Reading the interface of a minibinder for a plant invertase inhibitor

The surface our binder covers is a mostly helical patch on cell wall / vacuolar inhibitor of fructosidase 2, from Arabidopsis thaliana. It runs from an aspartate and a tyrosine, across a nonpolar stretch and a second aspartate, to a group of arginines.

The target: KSNTTTIIESTCKTTNYYKFCVSALKSDPRSPTADTKGLASIMVGVGMTNATSTANYIAGNLSATVKDTVLKKVLQDCSEKYALAADSLRLTIQDLDDEAYDYASMHVLAAQDYPNVCRNIFRRVKGLAYPVEIRRREASLRRICGVVSGILDRLVE

The starting design, an 80-residue minibinder that presents two helices: RPGETEEERAERIDLEAQAAELQRLMRQAGKLYRVLEAQKNAGDHSDEELADIEYKMADAKPFYNSLSARYDETQAELAQ

Computed backbone of the complex, before any changes:
């Protein structure tokens, strides 16, 4: 019995990012045999990859190429926040394995919040523009975490 | 808002979105804390189960307080 259309669609209806949710889950080869917990785990993995890639991008592509010590420090701090987001999502996987779904929700919320801290650091330093690519990656991770939170809501009830 | 520059409007829109997100996160974190508290009060826990619940509650409360402080700060910036 295939779950690719029915369970993915019903699961994604609980999220504020339906089209993104369906597209992301359908593109993963594990989804056809996944239950709701498995679908949550898949989306957490997407988030972990996104957060890790963003941390590496900020450190390697931005911070490493900047001479201004203030901007470099801000970028380093932002890279650290995305690494912490990835760590929180790694803990979310452990929580899902333990079926501690309420606690998993907290780790996802923490992961979603770390990009906000990065944005605030930029906003508070005069003359620093918030890089467009970081803004794009922030929005992407927020969307992923929102989907995970929506799926977790389904698991809690 | 009347009289805003384009830069001031963009900042206000960003702050409004941040406040809304913080409020949503606060609601979810608060719900988690209350669920954990109810689990603790239900009784019949092994020492390991109780320690786990208390660890999670001790972790969740500072997270909520941090969100609340940032929410208040964001609202203060919007009022300027």
């Amino acid at each position: 019995k295939s779950n690719t259309t029915t369970i993915i669609e019903s699961t994604c209806k609980t999220t504020n990012y339906y089209k993104f949710c369906v597209s992301a889950l359908k593109s993963d080869p594990r989804s056809p045999t996944a239950d709701t917990k498995g679908l949550a785990s898949i989306m957490v993995g997407v988030g972990m990859t996104n957060a890790t890639s963003t941390a590496n991008y900020i450190a390697g592509n931005l911070s490493a190429t900047v001479k201004d010590t203030v901007l470099k420090k801000v970028l380093q701090d932002c890279s650290e926040k995305y690494a912490l987001a990835a760590d929180s999502l790694r803990l979310t996987i452990q929580d899902l394995d333990d079926e501690a779904y309420d606690y998993a929700s907290m780790h996802v919320l923490a992961a979603q919040d770390y990009p906000n801290v990065c944005r605030n650091i930029f906003r508070r330093v005069k003359g620093l523009a918030y890089p467009v690519e970081i803004r794009r990656r922030e929005a992407s991770l927020r969307r992923i975490c929102g989907v995970v939170s929506g799926i977790l809501d389904r698991l809690v009830e | 808002r009347p009289g805003e520059t384009e830069e001031e409007r963009a900042e206000r829109i960003d702050l409004e979105a941040q406040a809304a997100e913080l409020q949503r996160l606060m609601r979810q974190a608060g719900k988690l804390y209350r669920v954990l508290e109810a689990q603790k009060n239900a009784g019949d826990h092994s020492d390991e189960e109780l320690a786990d619940i208390e660890y999670k509650m001790a972790d969740a409360k500072p997270f909520y307080n941090s969100l609340s402080a940032r929410y208040d700060e964001t609202q203060a910036e919007l009022a300027q």

All structures and binding outcomes here are computed estimates, and none has been measured. Each step edits the parent, the best binder so far.

Step 1. Is aspartate 59 to tyrosine better, worse or the same for binding?

Result: About the same, by prediction, so the parent stays. On helix 2, Asp59 hydrogen-bonds to target Tyr103 and rests against target Met106. Tyrosine keeps the latter contact and swaps the hydrogen bond for packing against target His107, apparently an even trade.

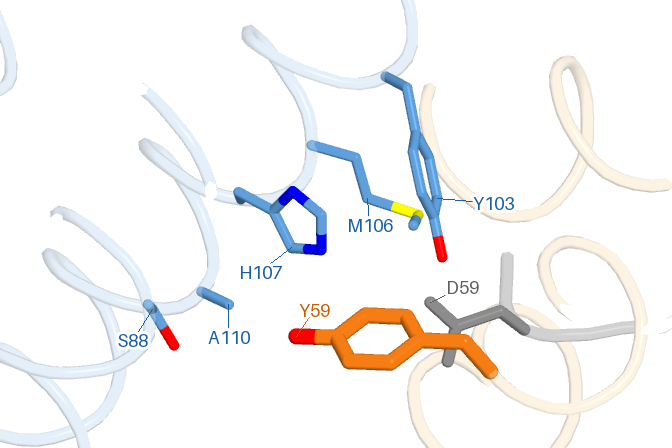
Aspartate 59 to tyrosine near target Tyr103, Met106 and His107, with the old side chain gray, the new one orange and target residues blue. Each close-up shows one of several predicted models, with close polar atoms joined by dashes; the text goes by what most predictions agree on, which may be fewer bonds.

Step 2. Does binding get worse or better with aspartate 14 to glutamate, glutamate 21 to methionine and leucine 22 to phenylalanine?

Result: Far worse, as predicted here, and the parent stays. On the parent's helix 1, Asp14 pairs with target Arg119 and Arg135, Glu21 engages target Gln112 and Arg142, and Leu22 grazes target Asp113. The variant cannot be placed reliably, so we cannot single out an edit.

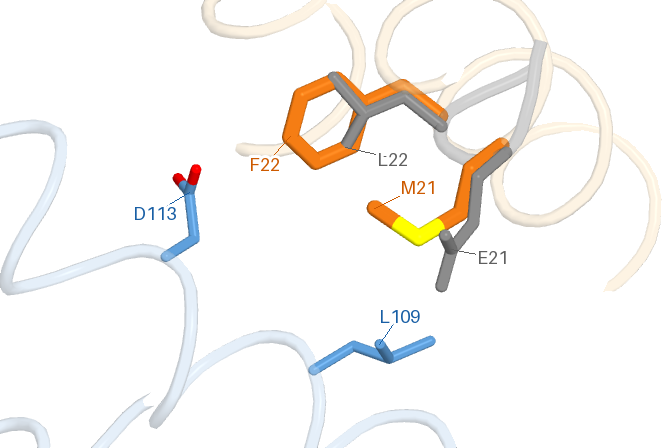
Glutamate 21 to methionine and leucine 22 to phenylalanine near target Leu109 and Asp113, with the old binder overlaid on the new pose.

Step 3. Could aspartate 14 to glutamate, arginine 70 to glutamine and glutamate 77 to methionine boost binding?

Result: Yes, predicted binding rises, and this becomes the parent. The longer Glu14 reaches target Arg123 as well as Arg119 and Arg135. On helix 2, Gln70 replaces a salt bridge to target Asp113 with a hydrogen bond, and Met77 replaces one to target Arg123 with packing. The extra reach may help, but the credit belongs to the set.

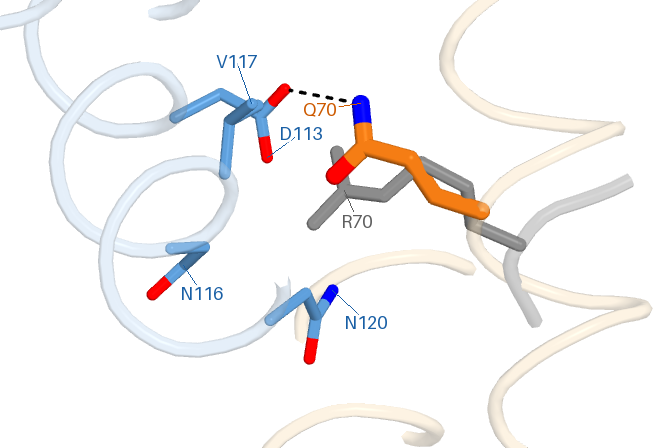
Arginine 70 to glutamine beside target Asp113, Asn116, Val117 and Asn120.

Step 4. Leucine 25 to threonine: keep or toss?

Result: Keep; modelled binding improves. Leu25, on helix 1, lies against target Leu109 and Asp113, whereas threonine touches only the leucine. Taking a greasy group away from a charged one plausibly helps. Binder Gln18 and Asp59 also gain hydrogen bonds to target Arg119 and His107, respectively.

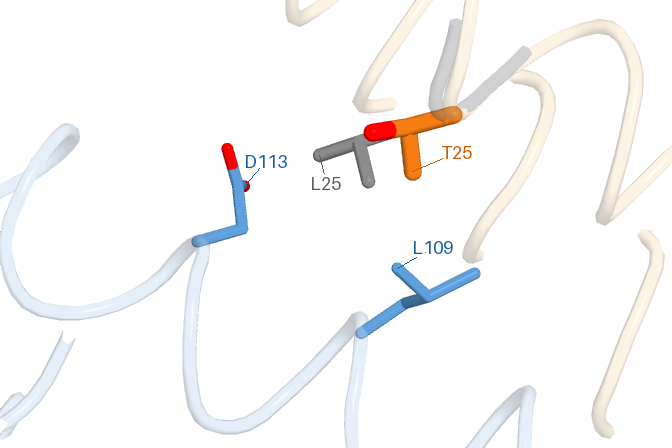
Leucine 25 to threonine facing target Leu109 and Asp113.

Step 5. If the binder carried glutamine 70 to methionine, would binding get stronger?

Result: No, it is predicted to weaken greatly, so Gln70 stays. Its hydrogen bond to target Asp113 gives way to packing against target Asp113, Tyr114 and Val117. The binder shifts and loses salt bridges to target Arg123 and Arg135. This spot seems to need a polar partner for the aspartate, as arginine and glutamine both are.

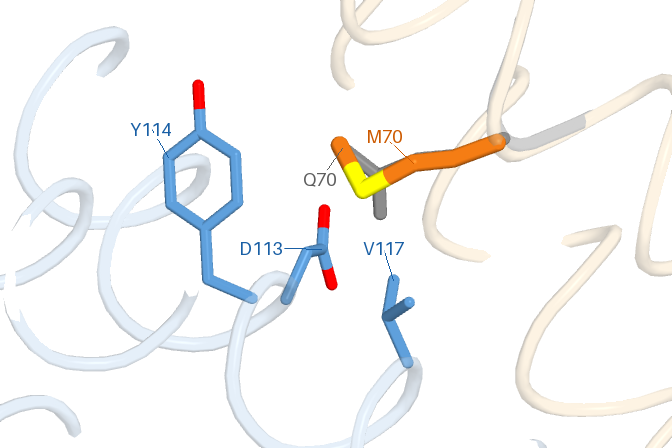
Glutamine 70 to methionine near target Asp113, Tyr114 and Val117, with the old binder overlaid on the new pose.

Step 6. Is a variant with leucine 15 to glutamine, glutamate 21 to asparagine and lysine 56 to methionine better, worse or the same?

Result: Far worse in the prediction, and we drop it. In the parent, Leu15 leans on target Arg123, Lys56 leans on target Tyr103, and Glu21 bonds with target Gln112, Asn116 and Arg142. No trustworthy arrangement emerges for the variant, leaving its contacts unknown.

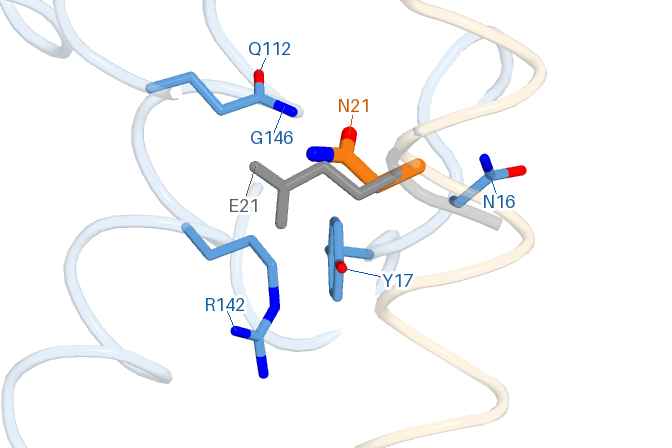
Glutamate 21 to asparagine near target Gln112 and Arg142, with the old binder overlaid on the new pose.

Step 7. Does binding get worse or better with glutamate 21 to tyrosine?

Result: Worse, the computation suggests, so Glu21 stays. Tyrosine hydrogen-bonds to target Asp113 and Asn116, but a neutral ring cannot replace the salt bridge to target Arg142. Binder Thr25 also loses touch with target Leu109. Both lost charge and added bulk may matter.

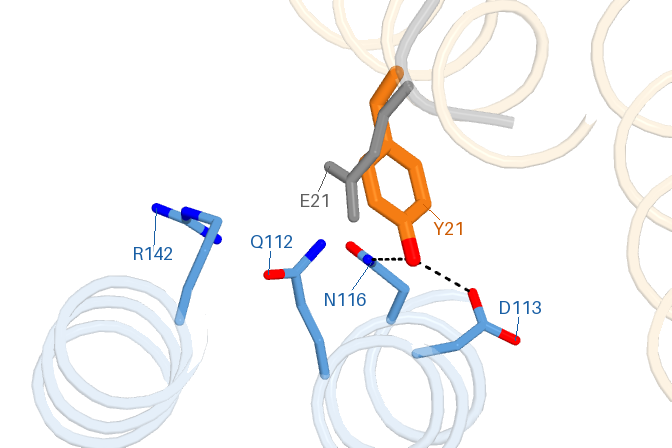
Glutamate 21 to tyrosine among target Gln112, Asp113, Asn116 and Arg142.

Step 8. Could glutamate 14 to lysine and leucine 22 to tyrosine boost binding?

Result: No, predicted binding falls sharply, and the parent stands. Tyr22 hydrogen-bonds to target Asp113, which leucine hardly reached, but Lys14 holds no lasting contact where glutamate paired with target Arg119, Arg123 and Arg135. A positive charge facing arginines is the likely problem, though this step does not isolate it.

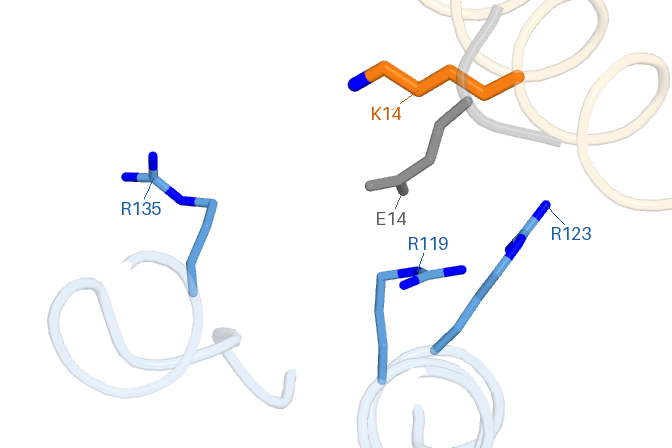
Glutamate 14 to lysine near target Arg119, Arg123 and Arg135.

Step 9. Valine 35 to lysine: keep or toss?

Result: Keep; computed binding improves slightly. Val35, on helix 1, has no stable contact with the target. The longer, positive lysine reaches target Asp102, and that salt bridge at the edge of the patch probably supplies the small gain.

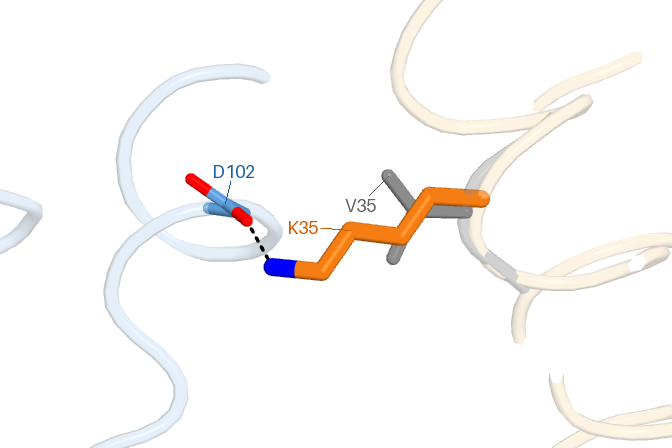
Valine 35 to lysine beside target Asp102.

Step 10. If the binder carried alanine 60 to tryptophan, would binding get stronger?

Result: No, it is expected to weaken, so Ala60 stays. Both side chains meet target Met106 from helix 2, but with tryptophan the binder loses hydrogen bonds to target His107 and Arg119. The large ring may crowd a place that alanine already fills.

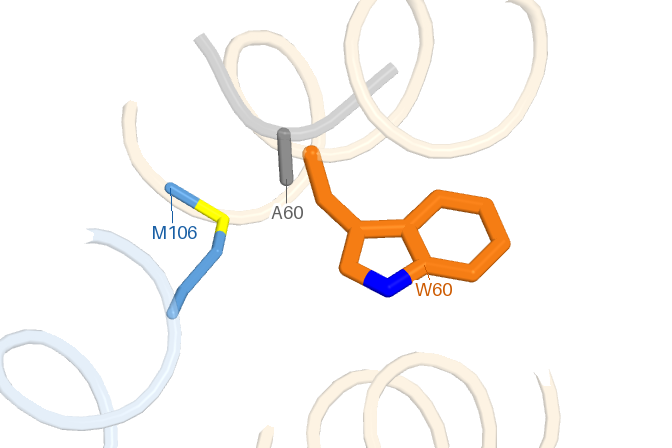
Alanine 60 to tryptophan beside target Met106.

Step 11. Is a variant with glutamine 18 to aspartate, leucine 22 to tyrosine and aspartate 44 to glycine better, worse or the same?

Result: Better, by prediction, and it becomes the parent. On helix 1, Gln18 hydrogen-bonds to target Arg119, Asn120 and Arg123. Asp18 forms salt bridges with both arginines, while binder Tyr22 takes over the bond to the asparagine. Binder position 44, in a loop, has no regular contact either way. Closer charge matching is a reasonable explanation, though the edits come together.

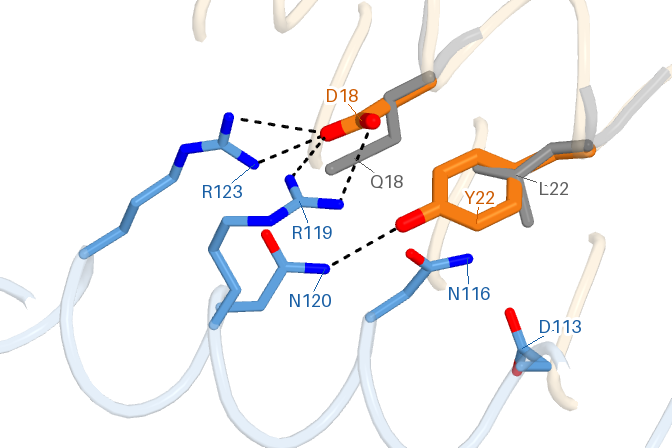
Glutamine 18 to aspartate and leucine 22 to tyrosine near target Asp113, Arg119, Asn120 and Arg123.

Step 12. Does binding get worse or better with aspartate 18 to glutamate, lysine 56 to methionine and aspartate 59 to asparagine?

Result: Worse, as modelled, and the parent stays. Glu18 keeps both salt bridges, but binder Glu14 loses its bridge to target Arg119. Met56 extends lysine's packing from target Tyr103 to Met106 and His107, while Asn59 gives up the hydrogen bonds to target Tyr103 and His107. The added packing apparently fails to repay the polar losses.

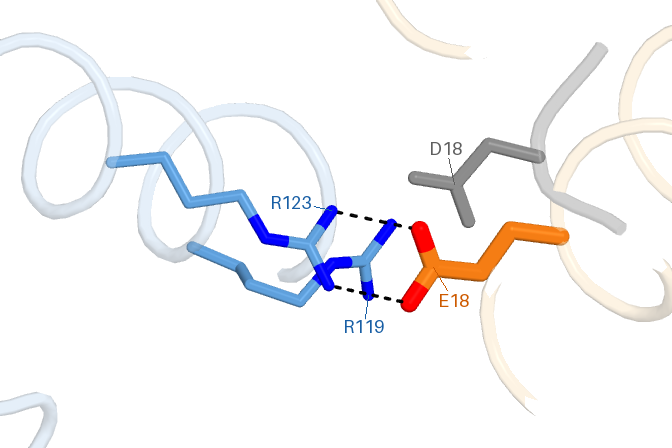
Aspartate 18 to glutamate facing target Arg119 and Arg123.

Step 13. Could glutamate 11 to leucine and alanine 29 to valine boost binding?

Result: Yes, a slight boost is predicted, and both helix 1 edits carry forward. Leu11 only brushes target Arg123, where glutamate made a salt bridge. Val29 reaches target Met106, which alanine did not, and this nonpolar contact may outweigh the loss.

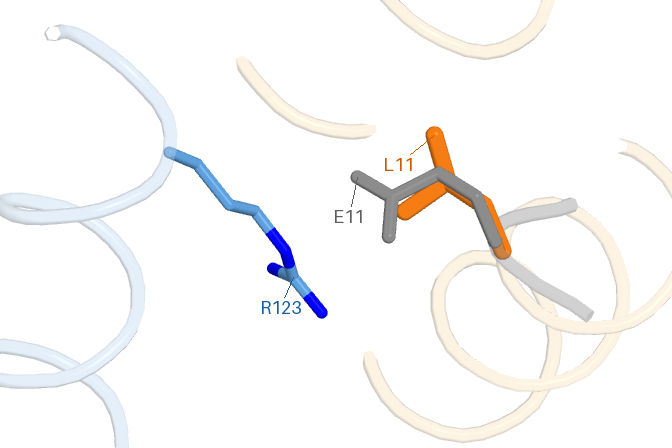
Glutamate 11 to leucine beside target Arg123.

Step 14. Glutamate 14 to aspartate with alanine 17 to glutamate: keep or toss?

Result: Either; predicted binding is about level, so the parent stays. Asp14 retains the bridge to target Arg135 but loses those to Arg119 and Arg123. Position 17, also on helix 1, has no settled contact before or after. The contacts do not explain why the losses cost so little.

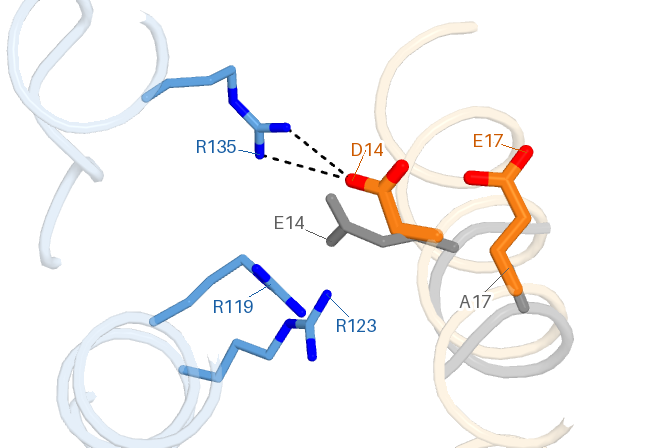
Glutamate 14 to aspartate and alanine 17 to glutamate near target Arg119, Arg123 and Arg135.

Step 15. If the binder carried glutamate 21 to asparagine, leucine 32 to tyrosine and leucine 67 to tyrosine, would binding get stronger?

Result: No, it is predicted to weaken greatly, and the parent stands. On helix 1, Tyr32 covers target Asp102, Tyr103 and Met106 as leucine does. On helix 2, Tyr67 firms up a faint contact with target Asp113 and hydrogen-bonds to the backbone of target Ala110. Asn21, however, loses the bonds to target Asn116 and Arg142. That is a plausible cause, since every variant lacking Glu21 fares worse.

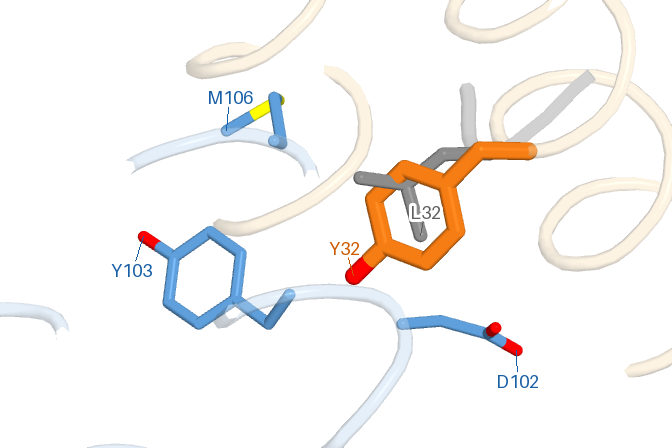
Leucine 32 to tyrosine near target Asp102, Tyr103 and Met106.

The best design overall comes from step 13 and is predicted to bind far better than the start. It carries the edits of steps 3, 4, 9, 11 and 13.

Its sequence: RPGETEEERALRIELEADAAEYQRTMRQVGKLYRKLEAQKNAGGHSDEELADIEYKMADAKPFYNSLSAQYDETQAMLAQ

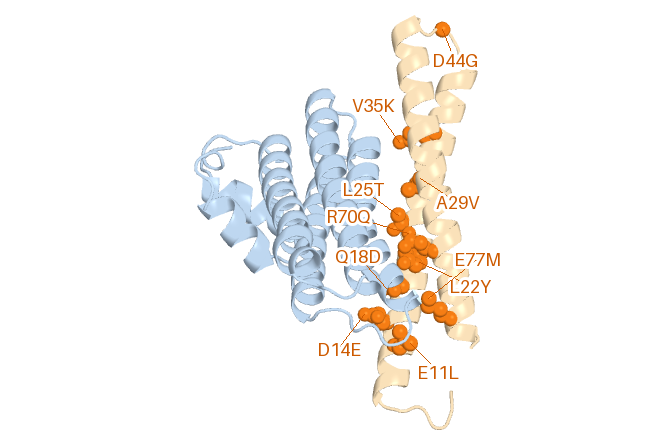
The final complex, with the target pale blue, the binder pale orange and side chains that differ from the start as orange spheres.

So what does this target want? The predictions favor acids facing its arginines: binder Glu14 and Asp18 at target Arg119 and Arg123, with Glu14 also reaching target Arg135, and binder Glu21 at target Arg142. In the middle they favor hydrogen-bonding partners, binder Gln70 for target Asp113 and binder Tyr22 for target Asn120.

Over target Met106 and Leu109, they favor modest side chains, binder Thr25, Val29, Leu32 and Ala60, alongside the ring of binder Phe63. At that end, binder Lys35 pairs with target Asp102, and binder Asp59 bonds to target Tyr103 and His107, although tyrosine is tolerated there in the starting design.

In the binder, the predictions argue against replacing Glu21, placing a nonpolar side chain at 70, adding a large ring at 60 and, probably, putting a positive charge at 14.